# Editing a minibinder against an HK97 gp10 family phage protein

The target is an HK97 gp10 family phage protein from Hymenobacter, or possibly one domain of it: MTVKLEGAESFLGKLRVYATGASKRVQQTVAASLLQIESDAKDLAPVDTGLLRGSIHANLSGRLAGSVTVSVNYAKWVEFGNGRNKPQPFLYPAYHKNKAAFLANLKEALKFRF

The starting design is a 93-residue minibinder: MSLKEFLKSFKKNEESKEEEEFNEEEVLEYAEEASEDEELSEEEREIARDFLEFRSAVLDEDSSFSRKGRTIPIALEKAEEILSKPSLFPDLN

Structure prediction before any mutation:
């Protein structure tokens, strides 16, 4: 057996172990970011009733996929206004607040742990 | 340092159980060389290729915000596809 094959097997095996761990850390990063966006959107939402705030939910749709949704139809009027009421943004500011942290945490999730 | 020398040093560190940090740029460079090395098997080249593609997909994926109204999605679609590749992720498939 050649030395190259033996060294290659060890290196590539470590890449597999790393990749499995990284995939789990990326999955956690996606989930954690969605939960943080949900929390921040709830904190920013106008508090006149609990209906809007209570309609904000983070959900997973795949191993590395999910969304924050607002189930009430009037959310767009709160977010963007409707000509009679000024905008009170809550959902997209919560995302923008968390965007840099999400990207940084993805990078951290991919750091090598050999 | 050549790919052959890097691989030998990697094996030595495994045998000694000493923890040694290889910098990220070196690992990525040698994975790229391994992905194209004809002395490796196709499966071995696929491991290195899928590793590089997985990392690229995670770092280049944008979450979508363009659904109007009430939804902010995060979806790393290309990275999720690579999770199905048995060369890199045999334990997930």

The site stretches across much of the target. The binder's first three helices gather around target F11, L15, Y18, L110 and F112. A short binder strand pairs with the target strand around G66 and V68, while the binder's fourth helix and tail reach target L64 and the helical face from R16 to S23.

All structures here are models, and whether an edit strengthens, weakens or maintains binding is decided by computation, not measurement. Each step edits the parent sequence, the best design so far, and is compared with it.

## Step 1: F51L and F89L

What happens when two binder phenylalanines become leucines? Computed binding goes down. In the third helix, F51 lies against target L15, Y18 and F112; leucine keeps L15 and Y18 but trades F112 for A19. In the tail, F89 covers target A19, T20 and S23, while leucine finds no lasting contact. The broad rings probably fill these surfaces better, though either edit could be responsible.

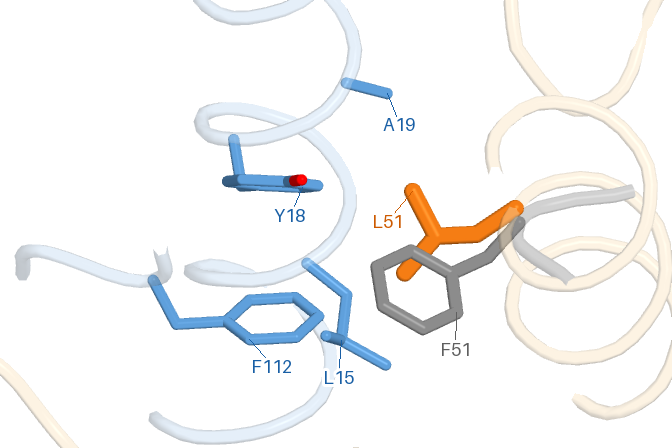
F51L beside target L15, Y18, A19 and F112, with the old side chain in gray, the new one in orange and target residues in blue. Throughout, dashed lines are the polar contacts of just the one model drawn; the text follows the consensus of the predictions, so the two can differ.

## Step 2: K11H and E24Y

How do a histidine in the first helix and a tyrosine in the second fare? The pair is predicted to be deleterious. Histidine gives up the salt bridge from binder K11 to target E6, and the tyrosine rests on target L110 and K111 instead of F112. Binder R55 also loses its hydrogen bond to target Y18, so the new ring may disturb its neighbors.

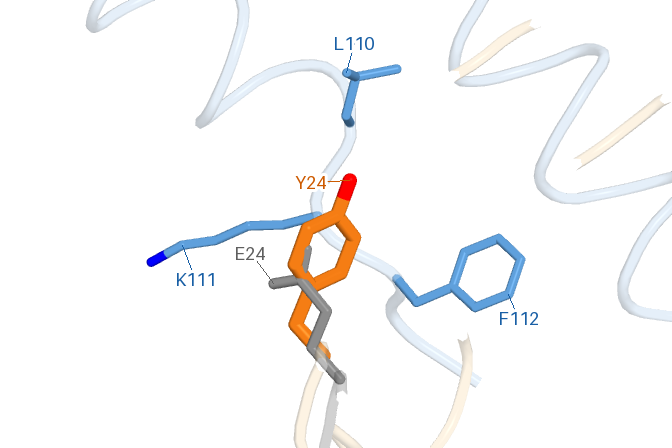
E24Y near target L110, K111 and F112.

## Step 3: F89V and P90Q

Can the tail take a valine and a glutamine? This variant is predicted to bind more weakly. Glutamine still touches target R16, as the proline does, but valine leaves the patch at target A19, T20 and S23. Lost packing is a plausible cause, and removing proline may also loosen the loop.

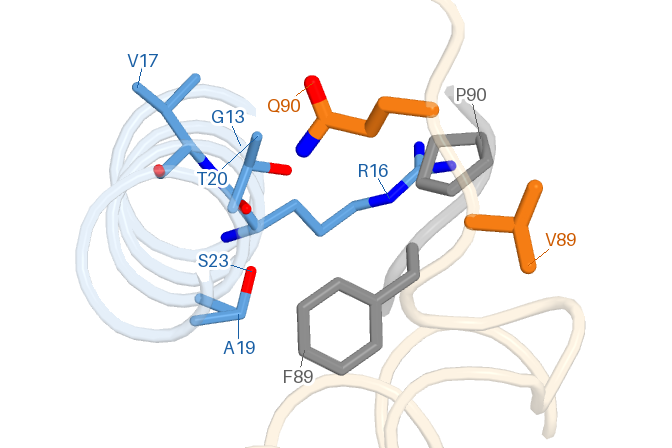
F89V and P90Q with target R16, A19, T20 and S23.

## Step 4: E19F, F51V and G69I

What about two hydrophobic loop residues and a valine at 51? The design comes out far behind in the prediction. The new F19 meets target F114 and the new I69 meets target K76, but V51, like the earlier leucine, misses target F112. Replacing G69 may also strain the loop leading into the binder's strand, since glycine allows backbone angles that isoleucine resists.

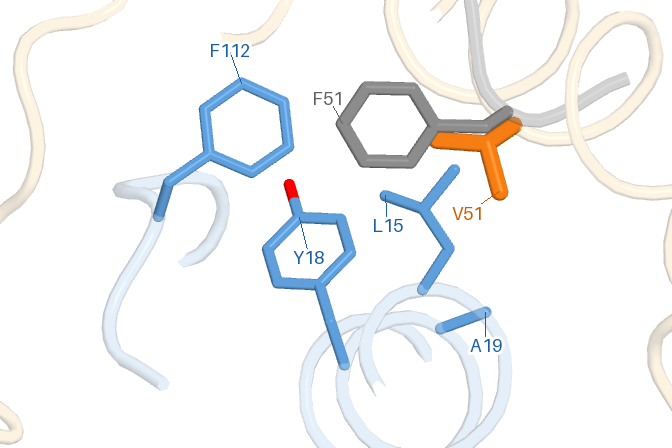
F51V among target L15, Y18, A19 and F112.

## Step 5: T71W and F89M

Is there room for tryptophan in the strand, with methionine in the tail? Computed binding drops sharply, and the model cannot place the binder with confidence. In the parent sequence, T71 sits against target T69. Threonine suits strands, and a bulky replacement might upset the pairing while the tail loses its ring, but without a reliable structure this is conjecture.

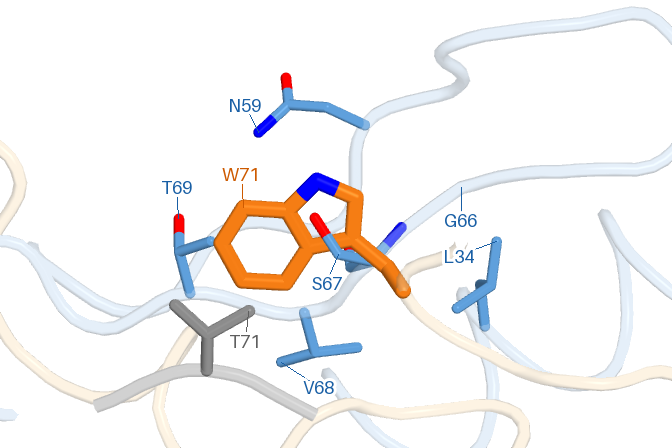
T71W laid onto the parent sequence's pose, near target S67, V68 and T69.

## Step 6: L59K, E80D and P86I

What follows from editing the third helix, fourth helix and tail together? The trio is predicted to be strongly harmful, again with no trustworthy arrangement of the complex. In the parent sequence, L59 touches target K107 and L110, E80 hydrogen-bonds to the backbone of target R63, and P86 only grazes target R16. Lysine could be repelled by K107 and the shorter aspartate could fall short of R63, but neither idea can be checked here.

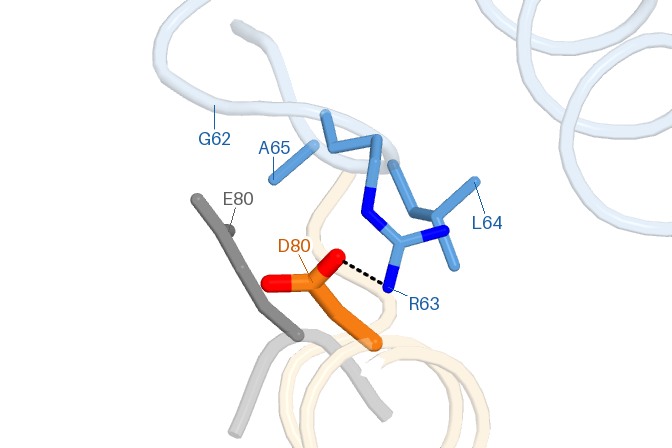
E80D beside target G62, R63, L64 and A65.

## Step 7: R55Y, E61Y and K68D

How does the binder respond to two tyrosines and a charge reversal? It is predicted to bind more tightly, and this becomes the parent sequence. In the third helix, Y55 keeps the packing against target L110 and F112, though it gives up arginine's hydrogen bonds to target Y18 and the L110 backbone. In the following loop, Y61 reaches target F102, where glutamate has no stable partner. D68 only brushes target K76 and F80. Aromatic rings on a hydrophobic surface are a likely explanation, although no edit is tested alone.

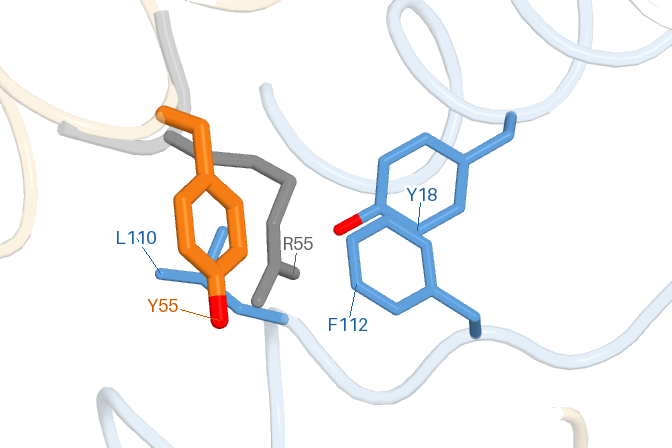
R55Y with target Y18, L110 and F112.

## Step 8: L83R and F89L

What if arginine enters the fourth helix alongside leucine at 89? The combination comes out behind in the prediction. Binder L83 rests on target R63 and L64, whereas arginine swings to the patch F89 vacates, hydrogen-bonding to target T20 and the A19 backbone. L89 makes only a backbone hydrogen bond to target R16. These polar contacts apparently do not repay the lost packing.

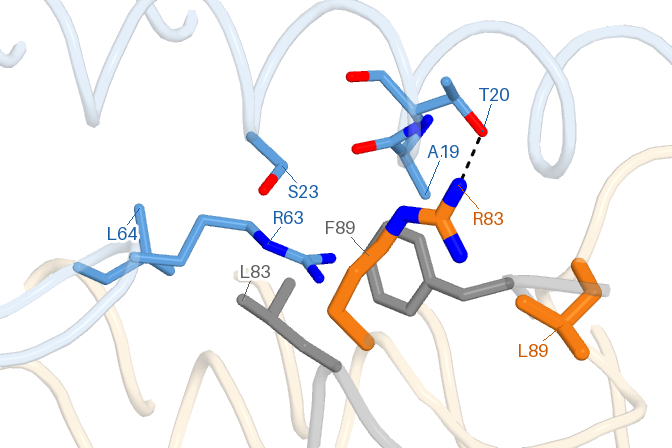
L83R and F89L with target A19, T20, S23, R63 and L64.

## Step 9: E14I and Y30I

Do isoleucines in the first two helices make a difference? They are predicted to be neutral, so the parent sequence stays. I14 exchanges a hydrogen bond to target S10 for packing on target K14. I30 loses touch with target A8 but still meets F11, which may be all this position needs.

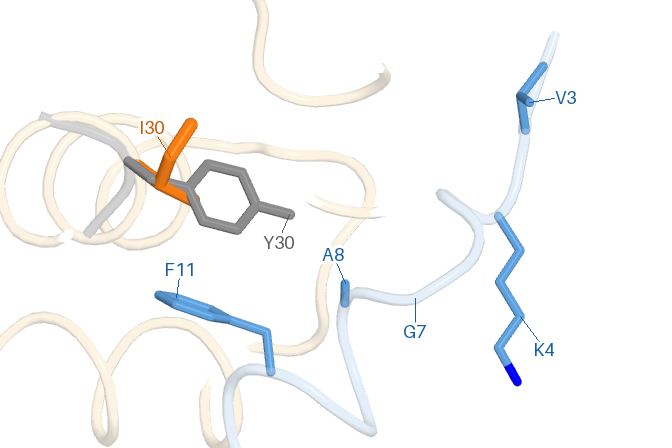
Y30I near target A8 and F11.

## Step 10: A48V and S63F

What comes of enlarging two small side chains? Computed binding goes up, and both edits join the parent sequence. In the third helix, V48 only skims target L12 and L15, much as alanine skims L12. The loop changes more: serine at 63 touches only target Y95, while phenylalanine settles among target I37, Y95, N98, K99 and F102. Filling this largely hydrophobic pocket is the likelier source of the gain, though the edits are not separated.

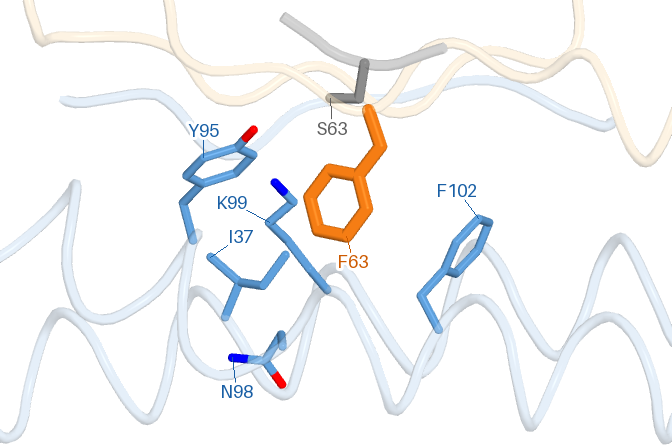
S63F among target I37, Y95, N98, K99 and F102.

## Step 11: K12E, E14D and F22Y

Does it matter if the first helix grows more acidic and a loop ring gains a hydroxyl? The edits are predicted to be harmless but no improvement, and are not kept. Binder position 12 stays clear of the target. D14 preserves the hydrogen bond to target S10 and adds a salt bridge to target K14, perhaps too exposed to count for much. Y22, like phenylalanine, lies against target F114 and bonds backbone to backbone with target F112.

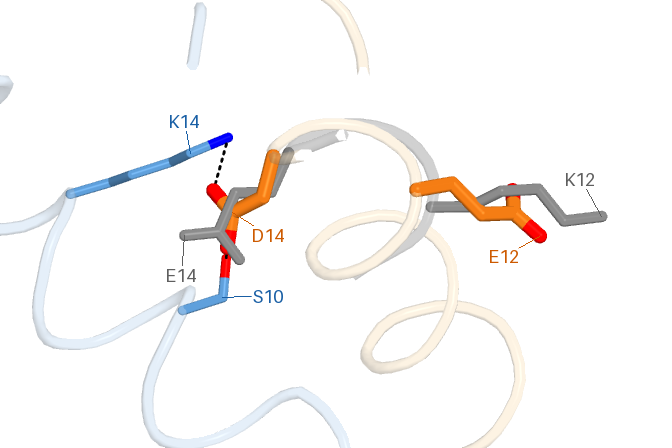
E14D and K12E, shown with target S10 and K14.

## Step 12: E24L, Y55S and L76Q

What happens with leucine at 24 and polar residues at 55 and 76? The variant is predicted to bind more weakly. L24 still meets target F112, but S55 no longer reaches target L110 or F112, which both arginine and tyrosine cover. Just past the strand, Q76 loses the leucine's packing and backbone hydrogen bond with target L64. Either loss could account for the decline.

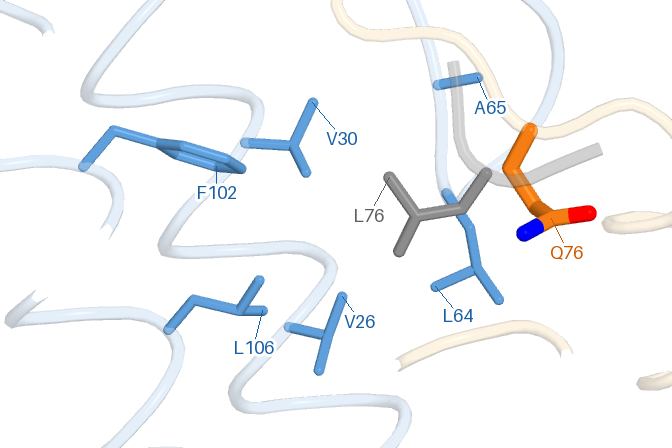
L76Q near target V30, L64 and A65.

## Step 13: F65M, I72V and P73R

How sensitive are the strand and the loop before it? Computed binding is essentially unchanged, and the parent sequence stands. M65 lets go of target E79 and F80 but holds L91, Y92 and Y95. V72 loses target I37 while keeping L91, Y95 and the backbone bond to V68. Position 73 hardly engages the target as either residue. Retaining the central hydrophobic contacts seems sufficient.

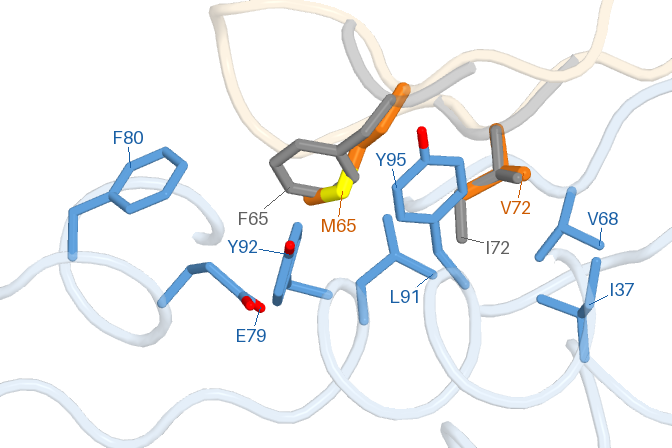
I72V and F65M with target I37, V68, E79, F80, L91, Y92 and Y95.

## Step 14: E20I, F65M and D91E

And methionine at 65 with two other loop edits? This set is predicted to be neutral and is left aside. Binder position 20 bonds to target F114 through its backbone, which isoleucine does as well as glutamate. E91 merely grazes target T20, and M65 again covers target L91, Y92 and Y95.

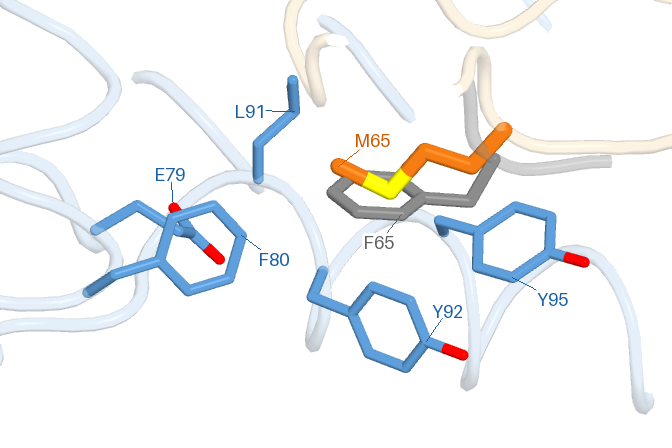
F65M beside target E79, F80, L91, Y92 and Y95.

## Step 15: F65M, R70K and S87T

What if that methionine comes with two conservative swaps? The design comes out level in the prediction and is not adopted. K70 keeps arginine's backbone pairing with target V70 and its hydrogen bond to target N73. T87 retains serine's backbone bond to target R16, and M65 sits as before. The main interactions survive, which probably explains the tie.

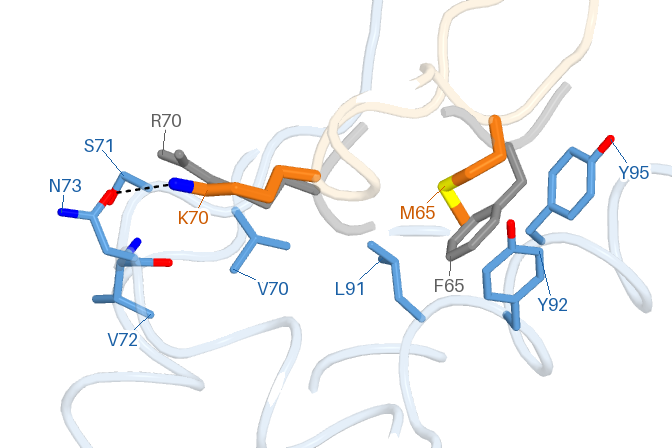
R70K and F65M with target V70, N73, L91, Y92 and Y95.

## Step 16: E24F and E39K

How do phenylalanine and lysine do in place of two glutamates? They are predicted to be deleterious. F24 touches target F112, as glutamate does, so its contacts explain little. In the loop after the second helix, E39 rests on target V3, while lysine only grazes target K4, whose like charge may repel it. Binder L40 also slips off target L12.

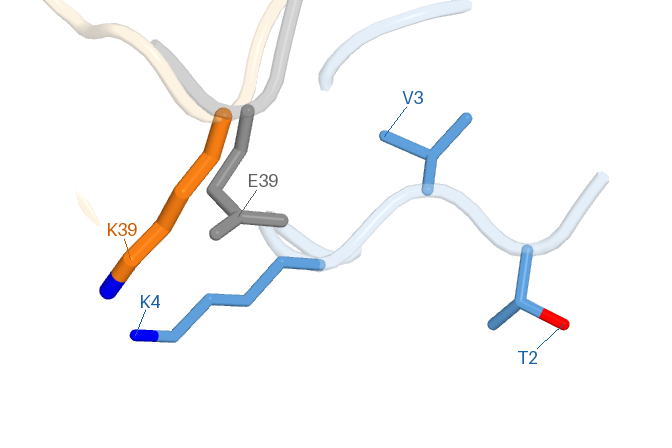
E39K near target T2, V3 and K4.

## The resulting design

The best design is the one from step 10, carrying A48V, R55Y, E61Y, S63F and K68D. It is predicted to bind far more tightly than the start, with a confidently modelled interface.

Its sequence is: MSLKEFLKSFKKNEESKEEEEFNEEEVLEYAEEASEDEELSEEEREIVRDFLEFYSAVLDYDFSFSRDGRTIPIALEKAEEILSKPSLFPDLN

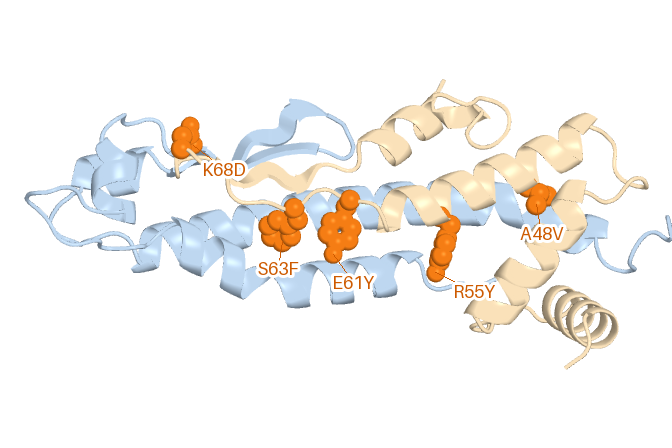
The whole final complex, with the target in pale blue, the binder in pale orange and side chains that differ from the start as orange spheres.

## What this target wants from a binder

The predictions favor broad hydrophobic coverage. Both gains bring a ring to target F102: binder Y61, which ends up against L103 and L106 too, and binder F63, in the pocket by target I37 and Y95. Binder position 55 appears to need a large side chain over target L110 and F112. Phenylalanine is favored at binder 51, against target L15, Y18 and F112, and at 89, over target A19, T20 and S23.

The models also retain the backbone pairing from binder R70 to L76, with hydrophobic side chains at 72, 74 and 76, and binder E80 and L83 beside target L64. There is latitude for methionine at binder 65, valine at 72 and lysine at 70, and positions 14 and 20 accept acidic or hydrophobic residues.

The predictions argue against giving up the rings at 51 and 89, putting polar residues at 76 or 83, or replacing E24 with a large hydrophobic residue. The steepest predicted losses involve G69I, T71W, L59K and E80D, among other edits. Because every edit comes with companions, these are cautions about combinations, and no single substitution is shown to be the cause.